# A minibinder against potato RD22

A tryptophan on a loop, with several histidines for neighbors, is the most distinctive residue of this site on dehydration-responsive protein RD22 from Solanum tuberosum. The binder is an 83-residue miniprotein whose helices and terminal loops all reach the target. All structures here are models, and every effect on binding is a computed estimate that no experiment has tested.

Target sequence: MDDLKLRKEIFISFPRRDLYPSPKFLSKEEANSIPFSLKELPNLLQRFSFSRNSPEAKVMEETLKVCGIPPIKGETKYCATSPKAMVDFVQEIMGDKTEIKALSTTHFSNSTPLLQKYIILDTPEEVETPKMVACHTMPYAYAIFYCHHTVSKSKVFKVSLGGENGDKVKAIAVCHLDTSEWSPSHVSFRVLGISSGTCPICHFFPSDNLLWVPKFAIAQVI

Starting binder: VIFDFQIHYSLKRIQSALKHGNRDTILEYYKEELKAIAIYFKKYSKKLKKLIKKDSSIDELKKLLRNITSDSNLSLNLDELLI

Modelled complex:
């Protein structure tokens, strides 16, 4: 978390929204009528008119595989095939009577380079919350959200970023404080030159990812 | 410490797509991701930028991306990037 400090310079990759087709959101009823399993991949490819060797087909296959991987210790995960299914999963984790809200990274420029250097413009604000559910968009024929919750300790920050080209971003960052249950061979450990359970790992959310928190969670300067 | 998973996610997706994909389709679909990878992996930047701009074979692209993955010890499972 020392890396999330006022005036720190960081290279960050944010997906460029103008280069991706908008994913179609399905109703819960539409999504329930479509199989979501790897064994059904031939039928899914025919349904969406993708050839077997297309990039689209390979992306679908990988998403289905990833969604089928069992959770790690302390993790509950779910690939939501509709926004309604995503909200239902989050609501179940948070409790029936807890109002929820989504936090997301906001870009204030028309176009953002995929990779550029940013400076942290203000002291980051922590969103103190007892629970969070992260929902990552997955590439697929329609909008799929990989949602997961862990019991391991994490912190959420709102970070104001200024890019080299004058872009402004209000980013959501998550810091995983306890990585002891992660695979010892996890790619982040290899890239950063650290071991599991030895230090926090922080990352920024792309704008199409959502972090769900209780509505009572309030951002405060740390 | 800060981990930028988007570059590694892009690299893995492109490698998976290249197994049976068409070069022109891959270059068009992942054009900006490939440029970012070239900036991020400085040792390979010049060669990768050259391959993106030239009408090179898909095998040359596959070979370069394998070298980046092998040289950087970055063999990974996609689920590792969903943190």
């Amino acid at each position: 978390m020392d890396d999330l400090k006022l005036r720190k310079e960081i290279f960050i990759s944010f997906p460029r929204r103008d280069l991706y087709p908008s994913p179609k959101f399905l109703s819960k009823e539409e999504a329930n009528s479509i199989p979501f399993s790897l064994k059904e991949l031939p039928n899914l490819l025919q349904r969406f008119s993708f050839s077997r060797n297309s990039p689209e087909a390979k992306v679908m296959e990988e998403t289905l595989k990833v969604c089928g991987i069992p959770p790690i210790k302390g993790e509950t995960k779910y690939c939501a095939t509709s926004p309604k299914a995503m909200v239902d999963f989050v609501q179940e984790i948070m409790g029936d009577k807890t109002e929820i809200k989504a936090l997301s990274t906001t870009h204030f420029s028309n176009s953002t380079p995929l990779l550029q250097k940013y400076i942290i413009l203000d002291t980051p604000e922590e969103v103190e919350t007892p629970k969070m559910v992260a929902c990552h968009t997955m590439p697929y024929a329609y909008a799929i959200f990989y949602c997961h919750h862990t019991v391991s300790k994490s912190k959420v920050f709102k970070v104001s970023l200024g890019g080299e080209n004058g872009d402004k971003v209000k980013a959501i960052a998550v810091c995983h404080l306890d990585t002891s249950e992660w695979s010892p061979s996890h790619v982040s450990f290899r890239v950063l030159g650290i071991s599991s359970g030895t230090c926090p790992i922080c990352h920024f959310f792309p704008s199409d990812n959502l972090l769900w928190v209780p509505k009572f969670a309030i951002a405060q300067v740390i | 410490v800060i981990f930028d998973f988007q570059i590694h996610y892009s690299l893995k997706r492109i490698q998976s797509a290249l197994k049976h994909g068409n070069r022109d389709t891959i270059l068009e679909y992942y054009k900006e991701e490939l440029k970012a990878i070239a900036i991020y992996f400085k040792k390979y930047s010049k060669k990768l930028k050259k391959l993106i701009k030239k009408d090179s074979s898909i095998d040359e692209l596959k070979k370069l991306l394998r070298n980046i993955t092998s040289d950087s010890n970055l063999s990974l499972n996609l689920d590792e990037l969903l943190i």

Each mutant is built from the working design, the best one so far, and compared with it.

## The polar contacts of the helices

S16E and E33F are made together, and predicted binding is reduced. In the starting design, binder Ser16 on the first helix hydrogen-bonds to target Glu62, while Glu33 on the second hydrogen-bonds to target Tyr20 and touches Leu114. The mutant cannot be placed reliably, so its contacts are unknown. A glutamate at position 16 might repel Glu62, and phenylalanine cannot make the bond to Tyr20, but neither substitution can be blamed separately.

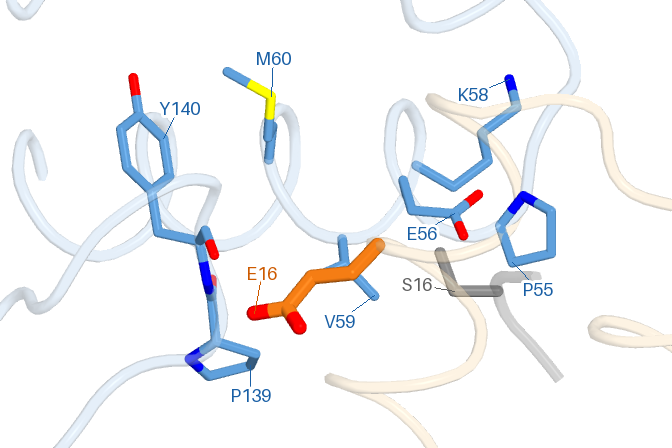
S16E, overlaid on the earlier pose near target Lys58, Val59 and Pro139, with the old side chain gray, the new one orange and target residues blue. These views use one predicted model apiece and draw its polar contacts as dashes; some don't hold up in repeat predictions, and the text doesn't count them.

## The terminal loops

With L82G, the binder is less likely to bind, by the model. Leu82, in its C-terminal loop, rests against target His136, Met138 and Tyr146. Glycine has no side chain to cover that surface and makes the backbone more flexible, which may be why the mutant's position is uncertain.

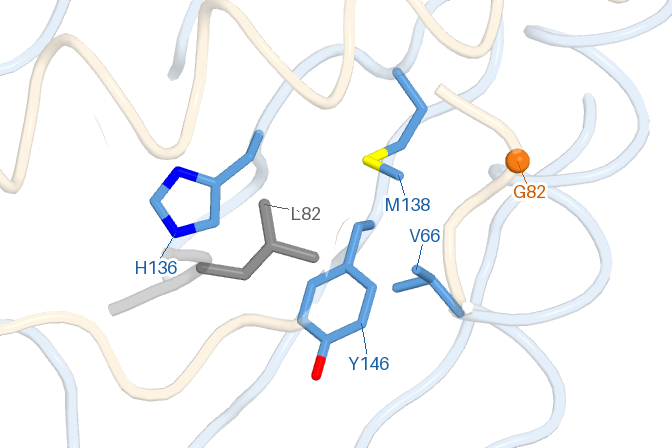
L82G, overlaid on the earlier pose beside target His136, Met138 and Tyr146.

At the other end of the chain, I2R is predicted to bind worse. Binder Ile2 lies against target Asp3, Leu4, Ile10 and Phe204, with a backbone hydrogen bond to Asp3. No trustworthy pose emerges for arginine. Despite the nearby aspartate, this patch is mostly hydrophobic and probably accommodates a long, charged side chain poorly.

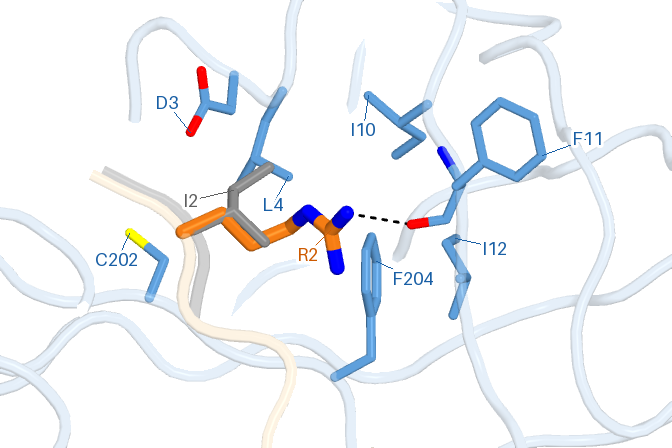
I2R among target Asp3, Leu4, Ile10 and Phe204.

I83Q changes the binder's C-terminal residue, and predicted affinity rises. Isoleucine touches target His176, Trp182 and His203 and hydrogen-bonds to those histidines through its backbone. Glutamine stays against His176 and Trp182 but gives up the bonds and the His203 contact, and the backbone bonds from binder Asn73 and Ser75 to target Arg190 also disappear. In exchange, binder Phe5 gains target Trp182, His186 and Ile201. The benefit may therefore be indirect, with the unbranched glutamine letting Phe5 settle beside the tryptophan. Gln83 enters the working design.

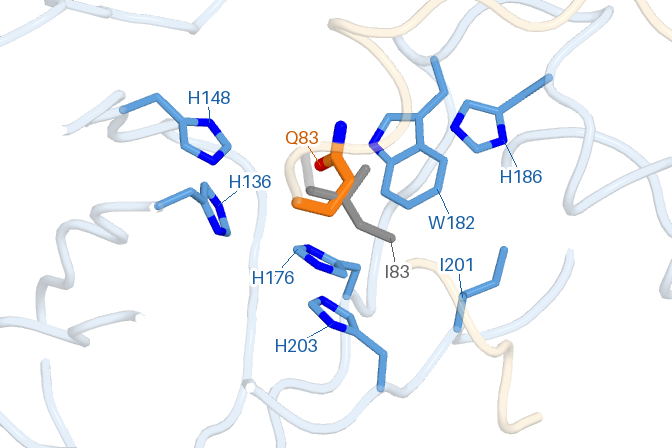
I83Q with target His176, Trp182, His186 and His203.

For V1M, predicted binding is greatly improved. Like valine, binder Met1 touches target Leu192 and pairs its backbone with those of Pro200 and Cys202. It adds a backbone hydrogen bond to target Asp3, while binder Ile2 loses its own bond to Asp3 and its contact with Phe204. A flexible hydrophobic side chain may seat the terminus better, though so modest a rearrangement hardly explains the size of the gain. Met1 is carried forward.

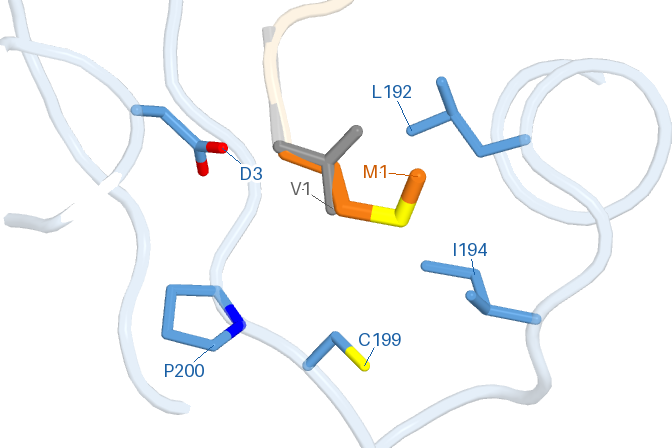
V1M near target Asp3, Leu192 and Pro200.

Predicted affinity falls with D4N. Binder Asp4 hydrogen-bonds to both the backbone and the side chain of target Ser13. Asparagine bonds to the backbone at Phe11 and Ser13 but loses the serine hydroxyl, and binder Ile7 moves against that serine. The charged carboxylate is presumably the better partner here than a neutral amide of similar shape.

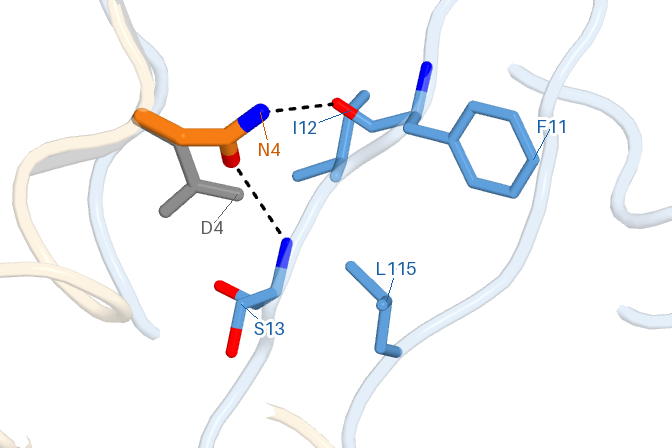
D4N beside target Phe11, Ile12 and Ser13.

The double mutant M1F and N73F is predicted to bind much worse. Binder Phe1 keeps the methionine's contacts and also reaches target Ile194 and Cys199. Phe73, in the loop after the helices, touches target Arg190 as asparagine does and adds a backbone hydrogen bond to it. Farther away, however, binder Arg13 loses its hydrogen bonds to target Thr63 and the Val59 backbone. The added bulk may shift the binder, although which ring is responsible remains open.

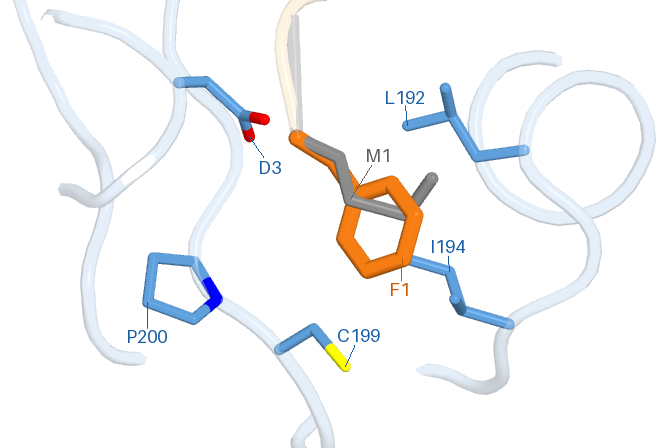
M1F with target Leu192, Ile194, Cys199 and Pro200.

Q83I restores the original residue, now alongside Met1, and predicted affinity falls sharply. Isoleucine again touches target His203 and makes backbone hydrogen bonds to it and His176. But binder Phe5 leaves target Trp182 and His186, and binder Phe3 leaves Leu192. This mirrors I83Q and supports the inference that the seating of Phe5 matters more than those terminal bonds. The working design keeps Gln83.

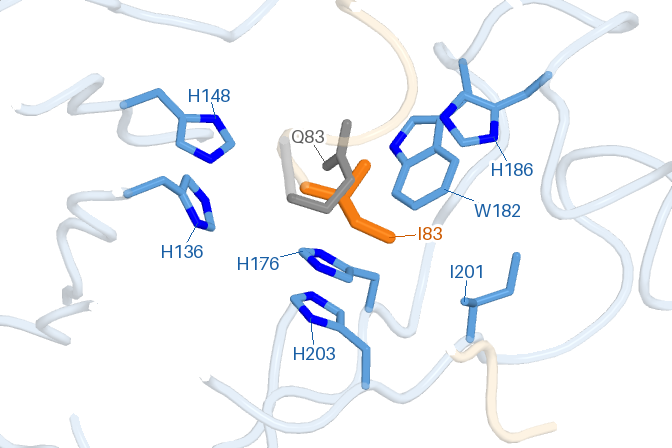
Q83I beside target His176, Trp182 and His203.

## The helical faces

Q6Y and H8Y put tyrosines near the start of the first helix, and the pair is more likely to bind, by the model. Binder Gln6 touches target Pro15 and Pro206, whereas Tyr6 spreads over Ser13, Pro15 and Leu114. Binder His8 only grazes target Val187 and Val191, whereas Tyr8 sits firmly against them, and binder Leu74 picks up target Arg190 and Val191. Broad rings plausibly cover these largely nonpolar surfaces better, but their shares of the gain cannot be separated. Both join the working design.

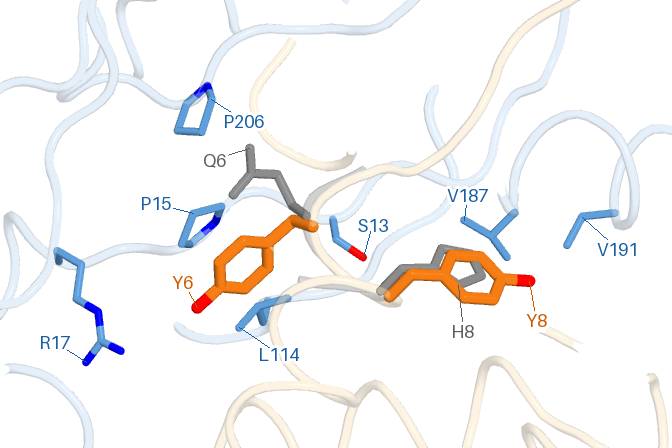
Q6Y and H8Y with target Ser13, Pro15, Leu114, Val187 and Val191.

On the second helix, Y30M leaves predicted binding greatly reduced. Binder Tyr30 merely brushes target Val59, yet with methionine the model finds no dependable arrangement of the complex. So faint a contact does not explain the loss; the tyrosine may instead support the binder's own fold.

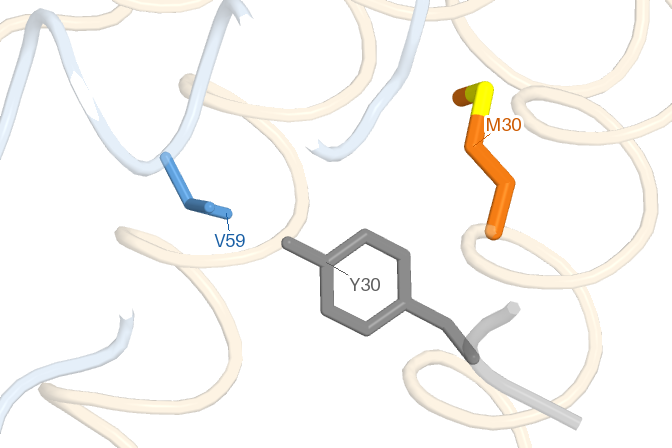
Y30M, overlaid on the earlier pose near target Val59.

Next door, Y29E is predicted to bind worse. Binder Tyr29 lies across target Pro55 and Glu56, while glutamate scarcely reaches the proline. Binder Thr25 also loses Pro55, and binder Arg13 loses its bond to the target's Val59 backbone. Aromatic rings stack well against proline, so the substitution probably trades a useful surface for a negative charge uncomfortably near Glu56.

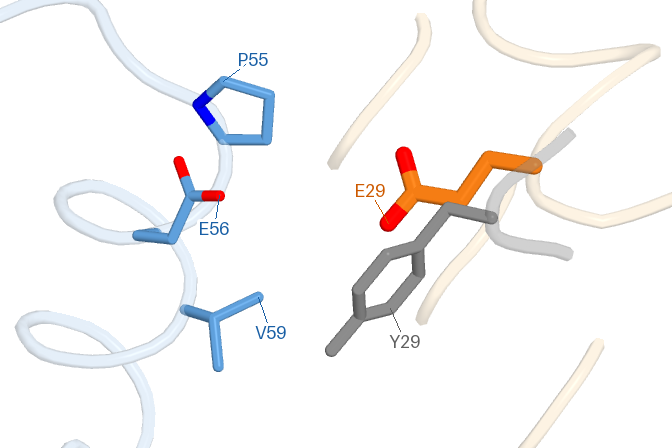
Y29E facing target Pro55, Glu56 and Val59.

Back on the first helix, Y6N lowers predicted affinity. Binder Asn6 hydrogen-bonds to the backbone of target Ser13 and touches Pro15 and Pro206, but cannot reach Leu114 as tyrosine does. Its contacts resemble those of the earlier glutamine. The new bond apparently does not make up for the surface the ring covers.

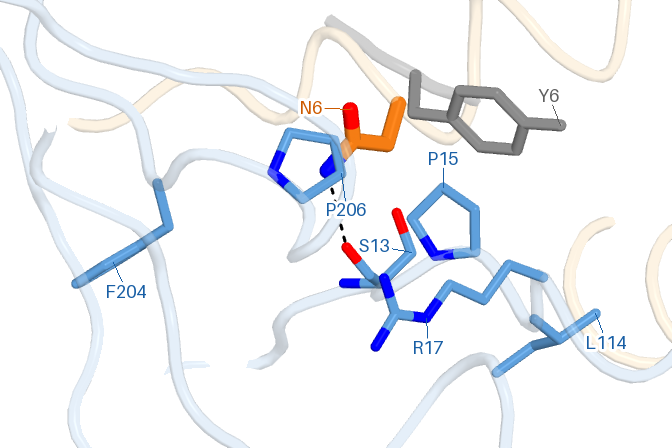
Y6N near target Ser13, Pro15, Leu114 and Pro206.

Y8M makes the binder far less likely to bind, by the model. Binder Tyr8 spans target Val187 and Val191, but methionine holds only Val187. Binder Leu74 comes away from target Arg190, and binder Arg13 loses its bonds to Val59 and Thr63. Hydrophobicity alone seems insufficient here. Since the smaller histidine also makes limited contact, the breadth of the tyrosine ring may be what counts.

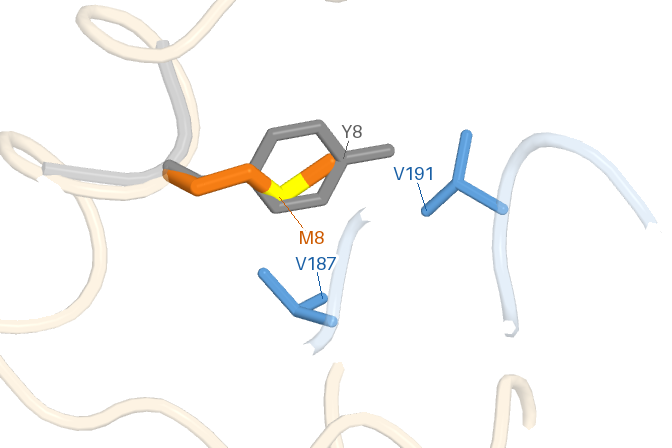
Y8M against target Val187 and Val191.

With E32M, on the second helix, predicted affinity falls steeply. In the working design, binder Glu32 only skims target Tyr20 and Leu114, and methionine makes closer contact with Tyr20. Yet binder Phe5 loses target Ile201, and the bonds from binder Arg13 to Val59 and Thr63 are again absent. The local contacts do not account for the result, which may reflect a small shift of the whole binder.

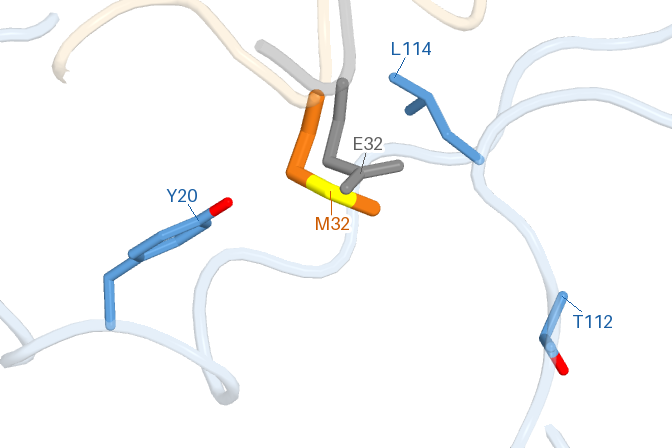
E32M near target Tyr20, Thr112 and Leu114.

## The loop beside target His186

E80I is predicted to bind much worse. Binder Glu80 touches target His186 and hydrogen-bonds to it through the backbone, and isoleucine does the same. Binder Met1 even gains target Ile194, and Gln83 a backbone bond to His136. The losses are remote and match those of E32M: binder Phe5 from Ile201, and Arg13 from Val59 and Thr63. A branched hydrophobic residue may alter how this loop sits, though nothing at position 80 itself shows why.

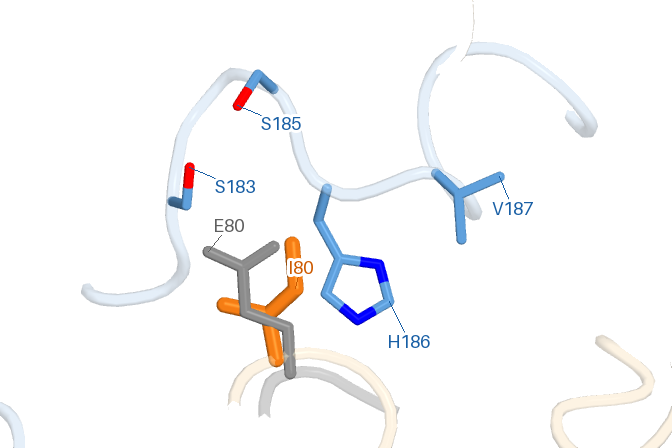
E80I beside target Ser183, Ser185, His186 and Val187.

## The assembled interface

The best design carries V1M, Q6Y, H8Y and I83Q. It is predicted to bind far better than the starting binder, and its interface is modeled with confidence.

Final binder: MIFDFYIYYSLKRIQSALKHGNRDTILEYYKEELKAIAIYFKKYSKKLKKLIKKDSSIDELKKLLRNITSDSNLSLNLDELLQ

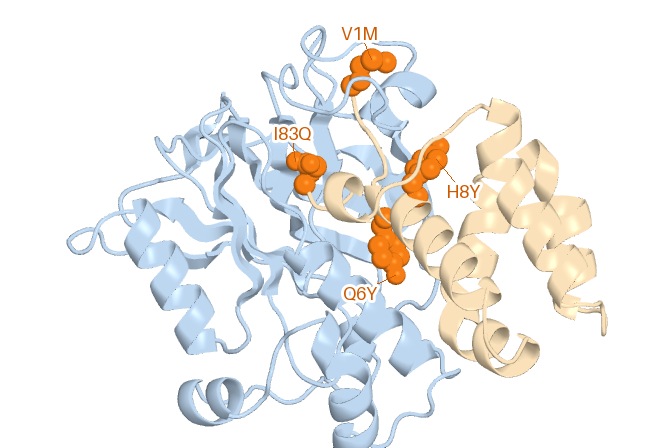
The whole final complex, with the target pale blue, the binder pale orange and side chains that differ from the start as orange spheres.

## What this target wants

At the binder's N-terminus, the predictions favor backbone pairing with target Pro200 and Cys202, methionine at position 1, a hydrophobic residue at 2, and aspartate at 4 to engage target Ser13. On the helices they favor tyrosine at 6 over target Pro15 and Leu114, at 8 across Val187 and Val191, and at 29 against Pro55. At the C-terminus, they favor leucine at 82 beside target Met138 and Tyr146, and glutamine at 83, which seems to let binder Phe5 reach Trp182.

Binder Arg13 is never substituted, but its bonds to target Val59 and Thr63 vanish in several poorer mutants, so they look worth preserving. The predictions argue against arginine at position 2, glutamate at 29, glycine at 82 and isoleucine at 83. They also favor keeping binder Tyr30, Glu32 and Glu80, where methionine or isoleucine brings a large predicted loss that the local contacts would not lead one to expect.